The starting design is a 126-residue nanobody set against a helical surface of a USP8 dimerisation domain-containing protein from jawed vertebrates. All structures and binding effects here are computed and would need experiments to confirm them.

Target: MGDPSDVSLTPEERVRALTKKGSSVEVSDDVPPRRYFRSGMELIRMAHVYTEEGNIEHAFILYNKYITLFIEKLPKHREYKTANIPEKKDTLKKLKDIAFPQAEILKKALLKRFELEYSNYLLKKKEEEEALVQEQSRQRALDAERVRVADMLRRQREQEQFSAFEEMIRRQDLEKERHKVLLEFATPSDLCMYMCVADKKCLHSDPCDRSKAVWRA

Starting nanobody: QVQLVESGGGLVQAGGSLRLSCAVSGRILSGARLGWFRQAPGKEREFVATIHGWLGTTLYADSVKGRFTISRDTAKNMVFLQMNSLKIEDTALYYCAVGEDLETEDLPDPNEYDYWGQGTQVTVSS

The two are predicted to dock like this:
Amino acid sequence: MGDPSDVSLTPEERVRALTKKGSSVEVSDDVPPRRYFRSGMELIRMAHVYTEEGNIEHAFILYNKYITLFIEKLPKHREYKTANIPEKKDTLKKLKDIAFPQAEILKKALLKRFELEYSNYLLKKKEEEEALVQEQSRQRALDAERVRVADMLRRQREQEQFSAFEEMIRRQDLEKERHKVLLEFATPSDLCMYMCVADKKCLHSDPCDRSKAVWRA
Amino acid sequence: QVQLVESGGGLVQAGGSLRLSCAVSGRILSGARLGWFRQAPGKEREFVATIHGWLGTTLYADSVKGRFTISRDTAKNMVFLQMNSLKIEDTALYYCAVGEDLETEDLPDPNEYDYWGQGTQVTVSS
């Protein structure tokens, strides 16, 4: 059973919920049926008051209670047909002239109001769904940017490592070529002096068999 | 002045469906009893279905239970009869009726209805 104040329900569901609240009128066979006509007079009086105050939900509920009492529930009372009820004629007139017409007017007003509330609910829900999709797109774009930056940094590091490796190979080749030139130029003494100058360190702590030889760079 | 105008009748094959409408002017439905009756050639008018305008409680003839559905729209002041699984014996002139007496208990009795439409023909072929 729906809550008549739940704007996520369709307008028709909300009106049915209000109608059901009015349909909960109880009639006991232990109470003389005429007594319910006094209760009915209070129901219709209060329904009119709520209508004038603009409380159309309560007014609708009370008119529904009045209708349900006299059309559905009370005719089933064990003593209804045999009891002398002088109020019955006036009550049937009030049903036709007041209760049914007012209940229809109030029902139409409630449906109109509930339709507006339902439309606003659907619009708000659509806006929330669009905002969620937009936020997910923003997050995916941020994640893609983070991955792109990480890939760029990784490639930069790989290029730096490759460039360092190429420089190491180039340096090794230069060392081999320098040693090869030393071997082609001279006697053992010349090689010793050349090796000391080219490596910026002396391979011998004393001059090679020619400790007197001095090289001028 | 209360007037009733039926529509939606026609020719349909057995097993088919048809929806009748009745537009009521000159009074509100909520304080009334609403009914559909039918009359085949050479036969008396037969009760089909009734609905209370406000309460929505229904009563159906045994011959149509489970196949026909009576409904109403009190805001548009209309009464409807949805007819499914139609049979050749459903062929008849269908009448919409409105009863004013809130205390009447004999809903299938056509004499308890005060206003009648002109009828709409439903013909079911094999």

Numbering is sequential along each chain. In CDR2, binder W54 lies among target F60, N64, I67, F100, A103 and E104, hydrogen bonding to N64, while H52 and L55 meet target I71. Binder S30 in CDR1 and framework T74 hydrogen bond to target E104. In CDR3, L102 rests against target F100, E103 against L92, and E105 forms a salt bridge with K81. Each mutant is built on, and compared with, the best design so far.

What happens to binding with I28V and E100R? Binder I28 has no lasting target contact, and binder E100 grazes target K96. Predicted binding falls sharply. Neither new residue holds a contact. Placing a positive charge near K96 may be unfavorable, but the contacts do not settle the cause.

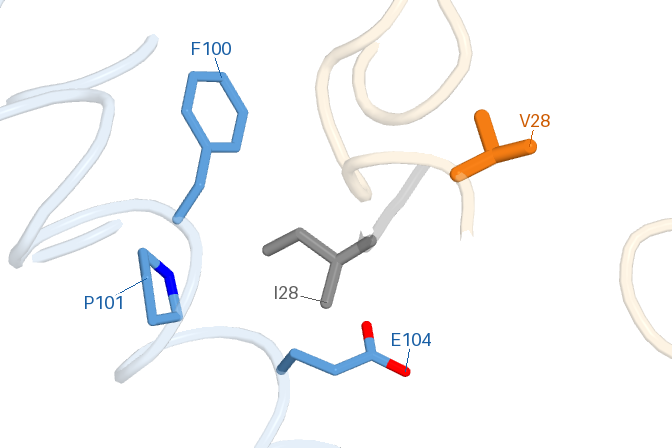
I28V near target F100, P101 and E104, with the old side chain gray, the new one orange and target residues blue. Here and below, any dashes link polar atoms that lie close in one sampled model; the text goes by what most predictions agree on, which may be fewer bonds.

Would I28D with G31S hurt the nanobody's grip? Binder I28 makes no stable contact, and G31 just brushes target F100. Yes, binding is predicted to weaken. S31 settles against F100, but binder S30 loses its hydrogen bond to target E104. D28 finds no partner and may disturb CDR1.

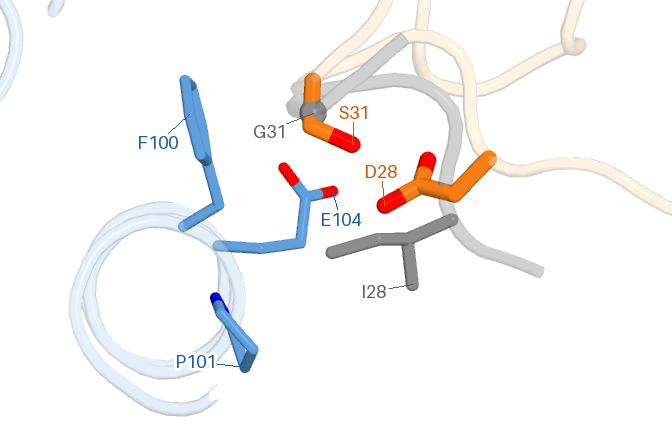
G31S and I28D with target F100, P101 and E104.

Does G31S with G99L weaken or strengthen binding? Binder G31 skims target F100, and G99 in CDR3 has no regular contact. Predicted binding strengthens, and both substitutions are kept. S31 meets F100, binder L55 gains target I67 and binder T57 gains E72, although the K81 salt bridge goes. L99 makes no lasting contact, so any contribution is probably indirect, perhaps through loop shape.

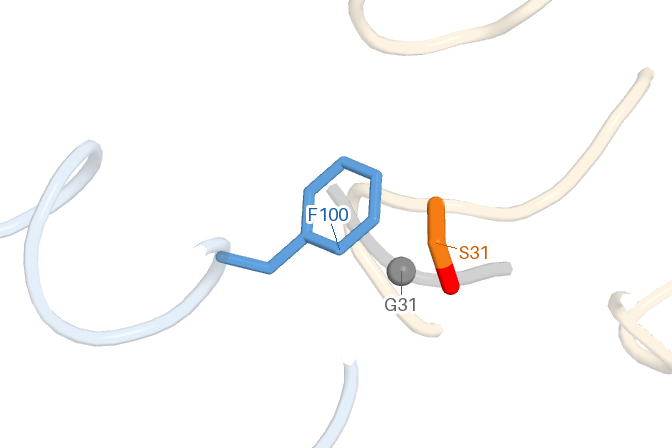
G31S beside target F100.

Are S30T and T57I a help, a hindrance or neither? Binder S30 hydrogen bonds to target E104, and T57 lies against target E72. They are a large predicted hindrance, leaving no reliable placement for the nanobody. Isoleucine removes a hydroxyl beside an acidic residue, a plausible cost, though T30 may also contribute.

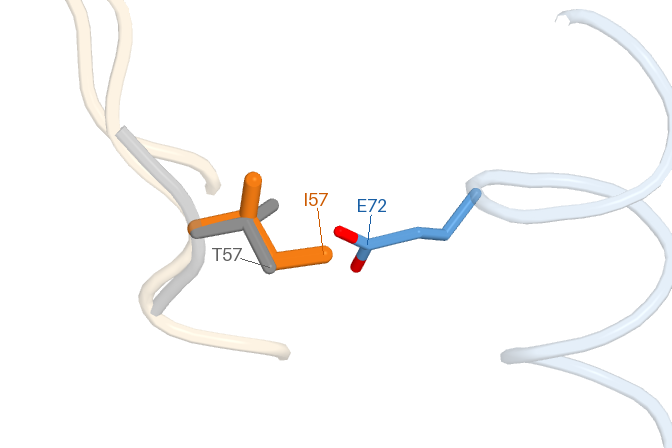
T57I near target E72, with the mutant overlaid on the earlier pose.

How do S31I and H52Y affect binding strength? Both original residues touch target F100. Computed binding decreases greatly, and the binding position becomes uncertain. Both replacements are larger, so crowding around F100 is possible.

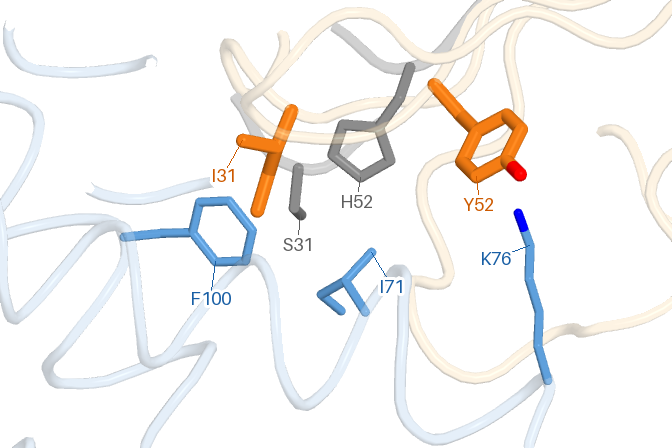
H52Y and S31I overlaid on the earlier pose, with target I71, K76 and F100.

What becomes of binding with L55R and E103D? Binder L55 rests on target I67 and I71, and E103 on target L92. It likely drops steeply, and no dependable pose emerges. Arginine brings a charge to a hydrophobic patch, making it the more natural suspect.

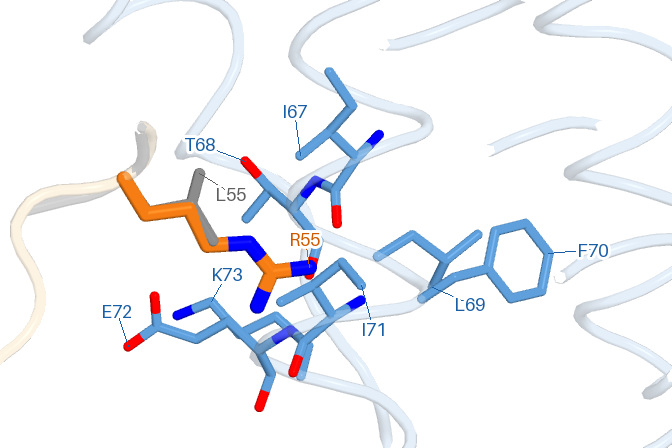
L55R overlaid on the earlier pose, beside target residues I67 through K73.

Would R33W with T57S loosen the grip? Binder R33 grazes target I71, and T57 touches target E72. No, the prediction improves, and both carry forward. S57 hydrogen bonds to E72, while W33 still only grazes I71. Binder L55 adds target T68, and binder E105 forms a salt bridge with target K88. Dropping threonine's methyl may let the hydroxyl face E72, though the credit cannot be divided.

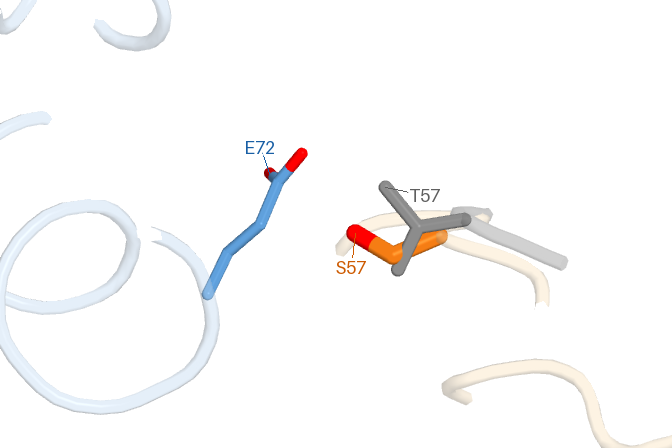
T57S beside target E72.

Is binding weaker or stronger with S31L and L102P? Binder S31 touches target F100, and L102 lies against target L95 and K96. It is predicted to be much weaker. L31 keeps F100, but P102 loses both partners and only brushes target L92. Proline is short and restricts the backbone, so it probably cannot fill leucine's place.

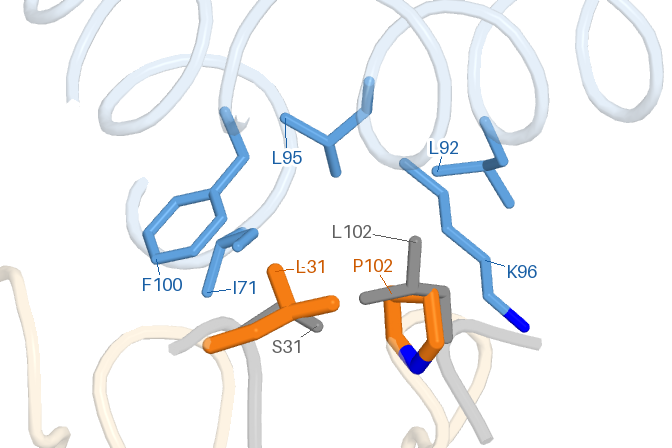
L102P and S31L with target I71, L92, L95, K96 and F100.

What is the verdict on W54F, L55F and S57T together? Binder W54 spans target F60, I67, F100, A103, E104 and K107 and hydrogen bonds to N64. L55 covers target I67, T68 and I71, and S57 hydrogen bonds to E72. They are a severe predicted hindrance, with no trustworthy pose. Phenylalanine lacks tryptophan's breadth and hydrogen bond donor, and may be too bulky at 55.

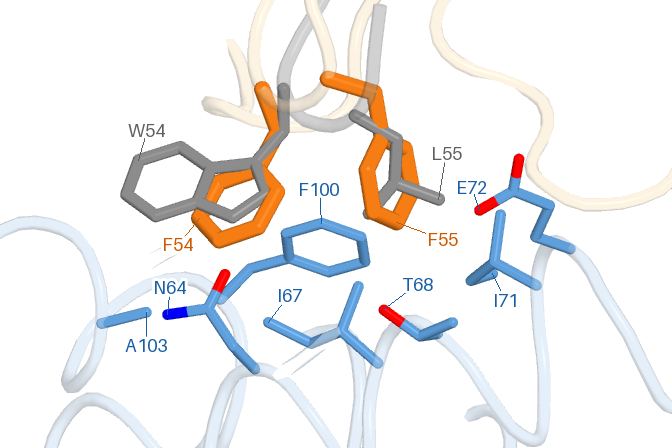
W54F and L55F with target N64, I67, T68, I71, E72, F100 and A103.

What impact do L55R and L102F have? Binder L55 covers target I67, T68 and I71, while L102 meets L95 and K96. Predicted binding strength decreases sharply, and the nanobody cannot be placed with confidence. L55R has now fared this way with different partners, strengthening the suspicion against it.

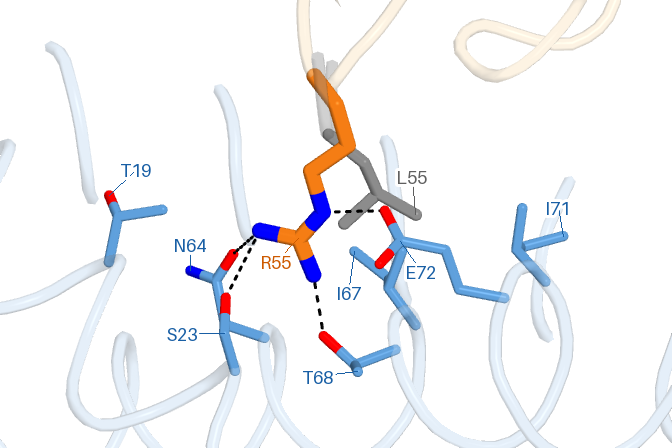
L55R with target T19, S23, N64, I67, T68, I71 and E72.

What happens when those same leucines are changed through L55I and L102K? Binding likely goes far down, again without a settled pose. Isoleucine branches closer to the backbone and may fit the I67 and I71 patch poorly. Lysine at 102 would put a positive charge beside target K96. Either could be responsible.

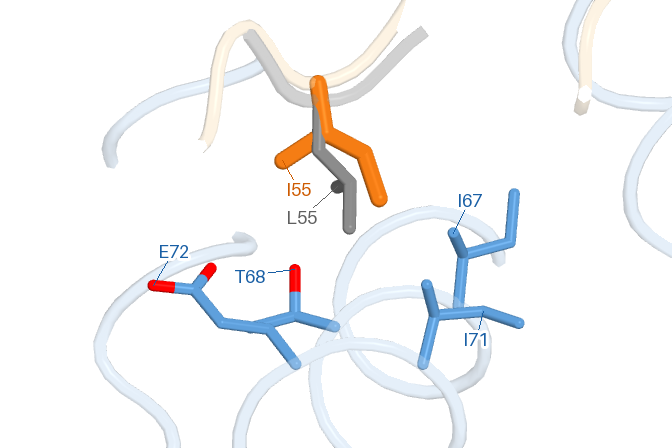
L55I overlaid on the earlier pose, with target I67, T68, I71 and E72.

Would S57Y with L102F hurt binding? Binder S57 hydrogen bonds to target E72, and L102 touches L95 and K96. Yes, predicted binding weakens. Y57 hydrogen bonds to target T68 and E72, and F102 spreads across L92, L95, K96 and F100. However, the nanobody shifts, and binder S30, S31 and H52 lose contacts with E104, F100 and I71 respectively. The larger rings seem to gain local contact at the expense of overall fit.

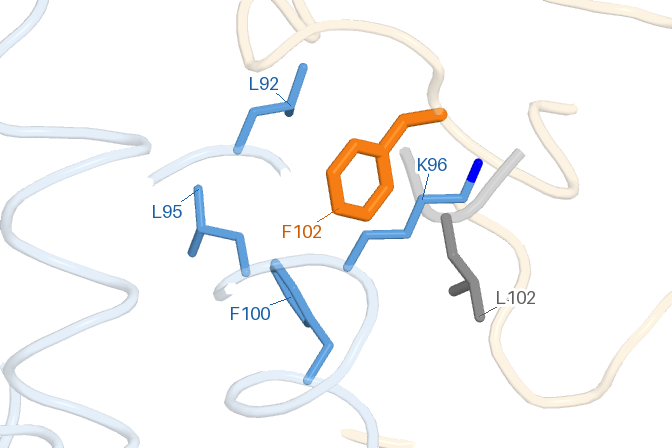
L102F with target L92, L95, K96 and F100, the old binder overlaid on the new pose.

Do S30G and W54Y weaken or strengthen the interaction? Binder S30 hydrogen bonds to target E104, and W54 reaches from F60 to K107, bonding to N64. They weaken it greatly in the prediction. G30 has no lasting contact. Y54 keeps the N64 hydrogen bond but loses F60, E104 and K107, suggesting that tryptophan's broad ring matters beyond that bond.

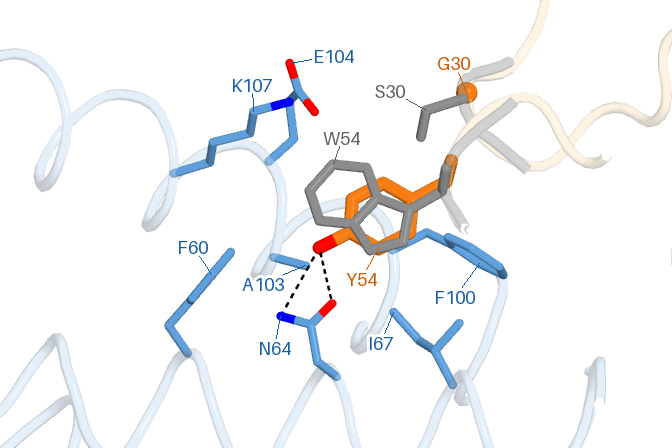
W54Y and S30G with target F60, N64, I67, F100, A103, E104 and K107.

Do L29F, S31G and G53S help or hinder? Binder L29 and G53 have no stable contacts, and S31 touches target F100. They are a predicted help, and all are kept. F29 lies against target K96 and F100, and binder L102 also reaches F100. G31 merely skims it, and S53 has no steady partner. Binder S30's hydrogen bond to E104 goes, as does L55's contact with T68. The new aromatic contact plausibly outweighs these losses, though it is not tested alone.

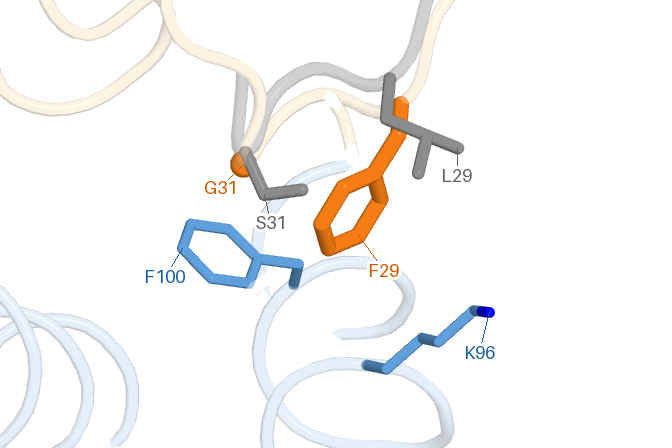
L29F and S31G with target K96 and F100.

How do W33Y and E103D change binding strength? Binder W33 now has no persistent contact, and E103 touches target L92. Predicted binding is about the same, so neither is adopted. Y33 brushes target I71 and D103 retains L92. This apparent tolerance also points to L55R as the problem in its earlier pairing with E103D.

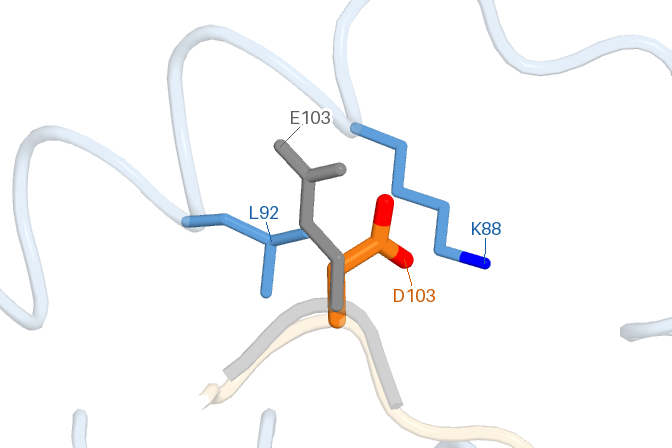
E103D with target K88 and L92.

The best design overall carries L29F, R33W, G53S, T57S and G99L, with position 31 back to glycine. Its predicted binding is far better than the start's, and its interface is confidently modelled.

Final nanobody: QVQLVESGGGLVQAGGSLRLSCAVSGRIFSGAWLGWFRQAPGKEREFVATIHSWLGSTLYADSVKGRFTISRDTAKNMVFLQMNSLKIEDTALYYCAVLEDLETEDLPDPNEYDYWGQGTQVTVSS

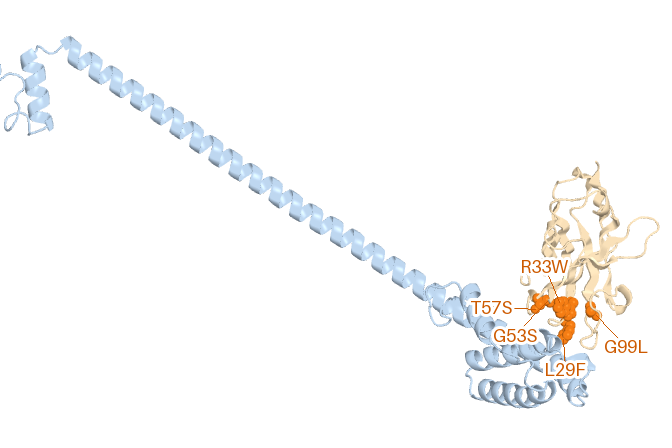
The final complex, target pale blue and binder pale orange, with side chains changed from the start as orange spheres.

The predictions favor hydrophobic coverage of target I67, I71, L95 and F100, edged with polar contacts. Binder W54 supplies a broad ring and a hydrogen bond to N64. Leucine suits 55, over I67 and I71, and 102, over L95, K96 and F100. F29 and H52 also meet F100. A small hydroxyl at 57 suits target E72, and binder R27 forms a salt bridge with E104, although it sits near the like charge of K108. Positions 33 and 103 appear to tolerate conservative changes.

Since substitutions always come in groups, individual lessons remain inferences. The predictions weigh against smaller rings at 54, replacing either leucine, bulk at 31, 52 or 57, and added contacts that displace the rest of the interface.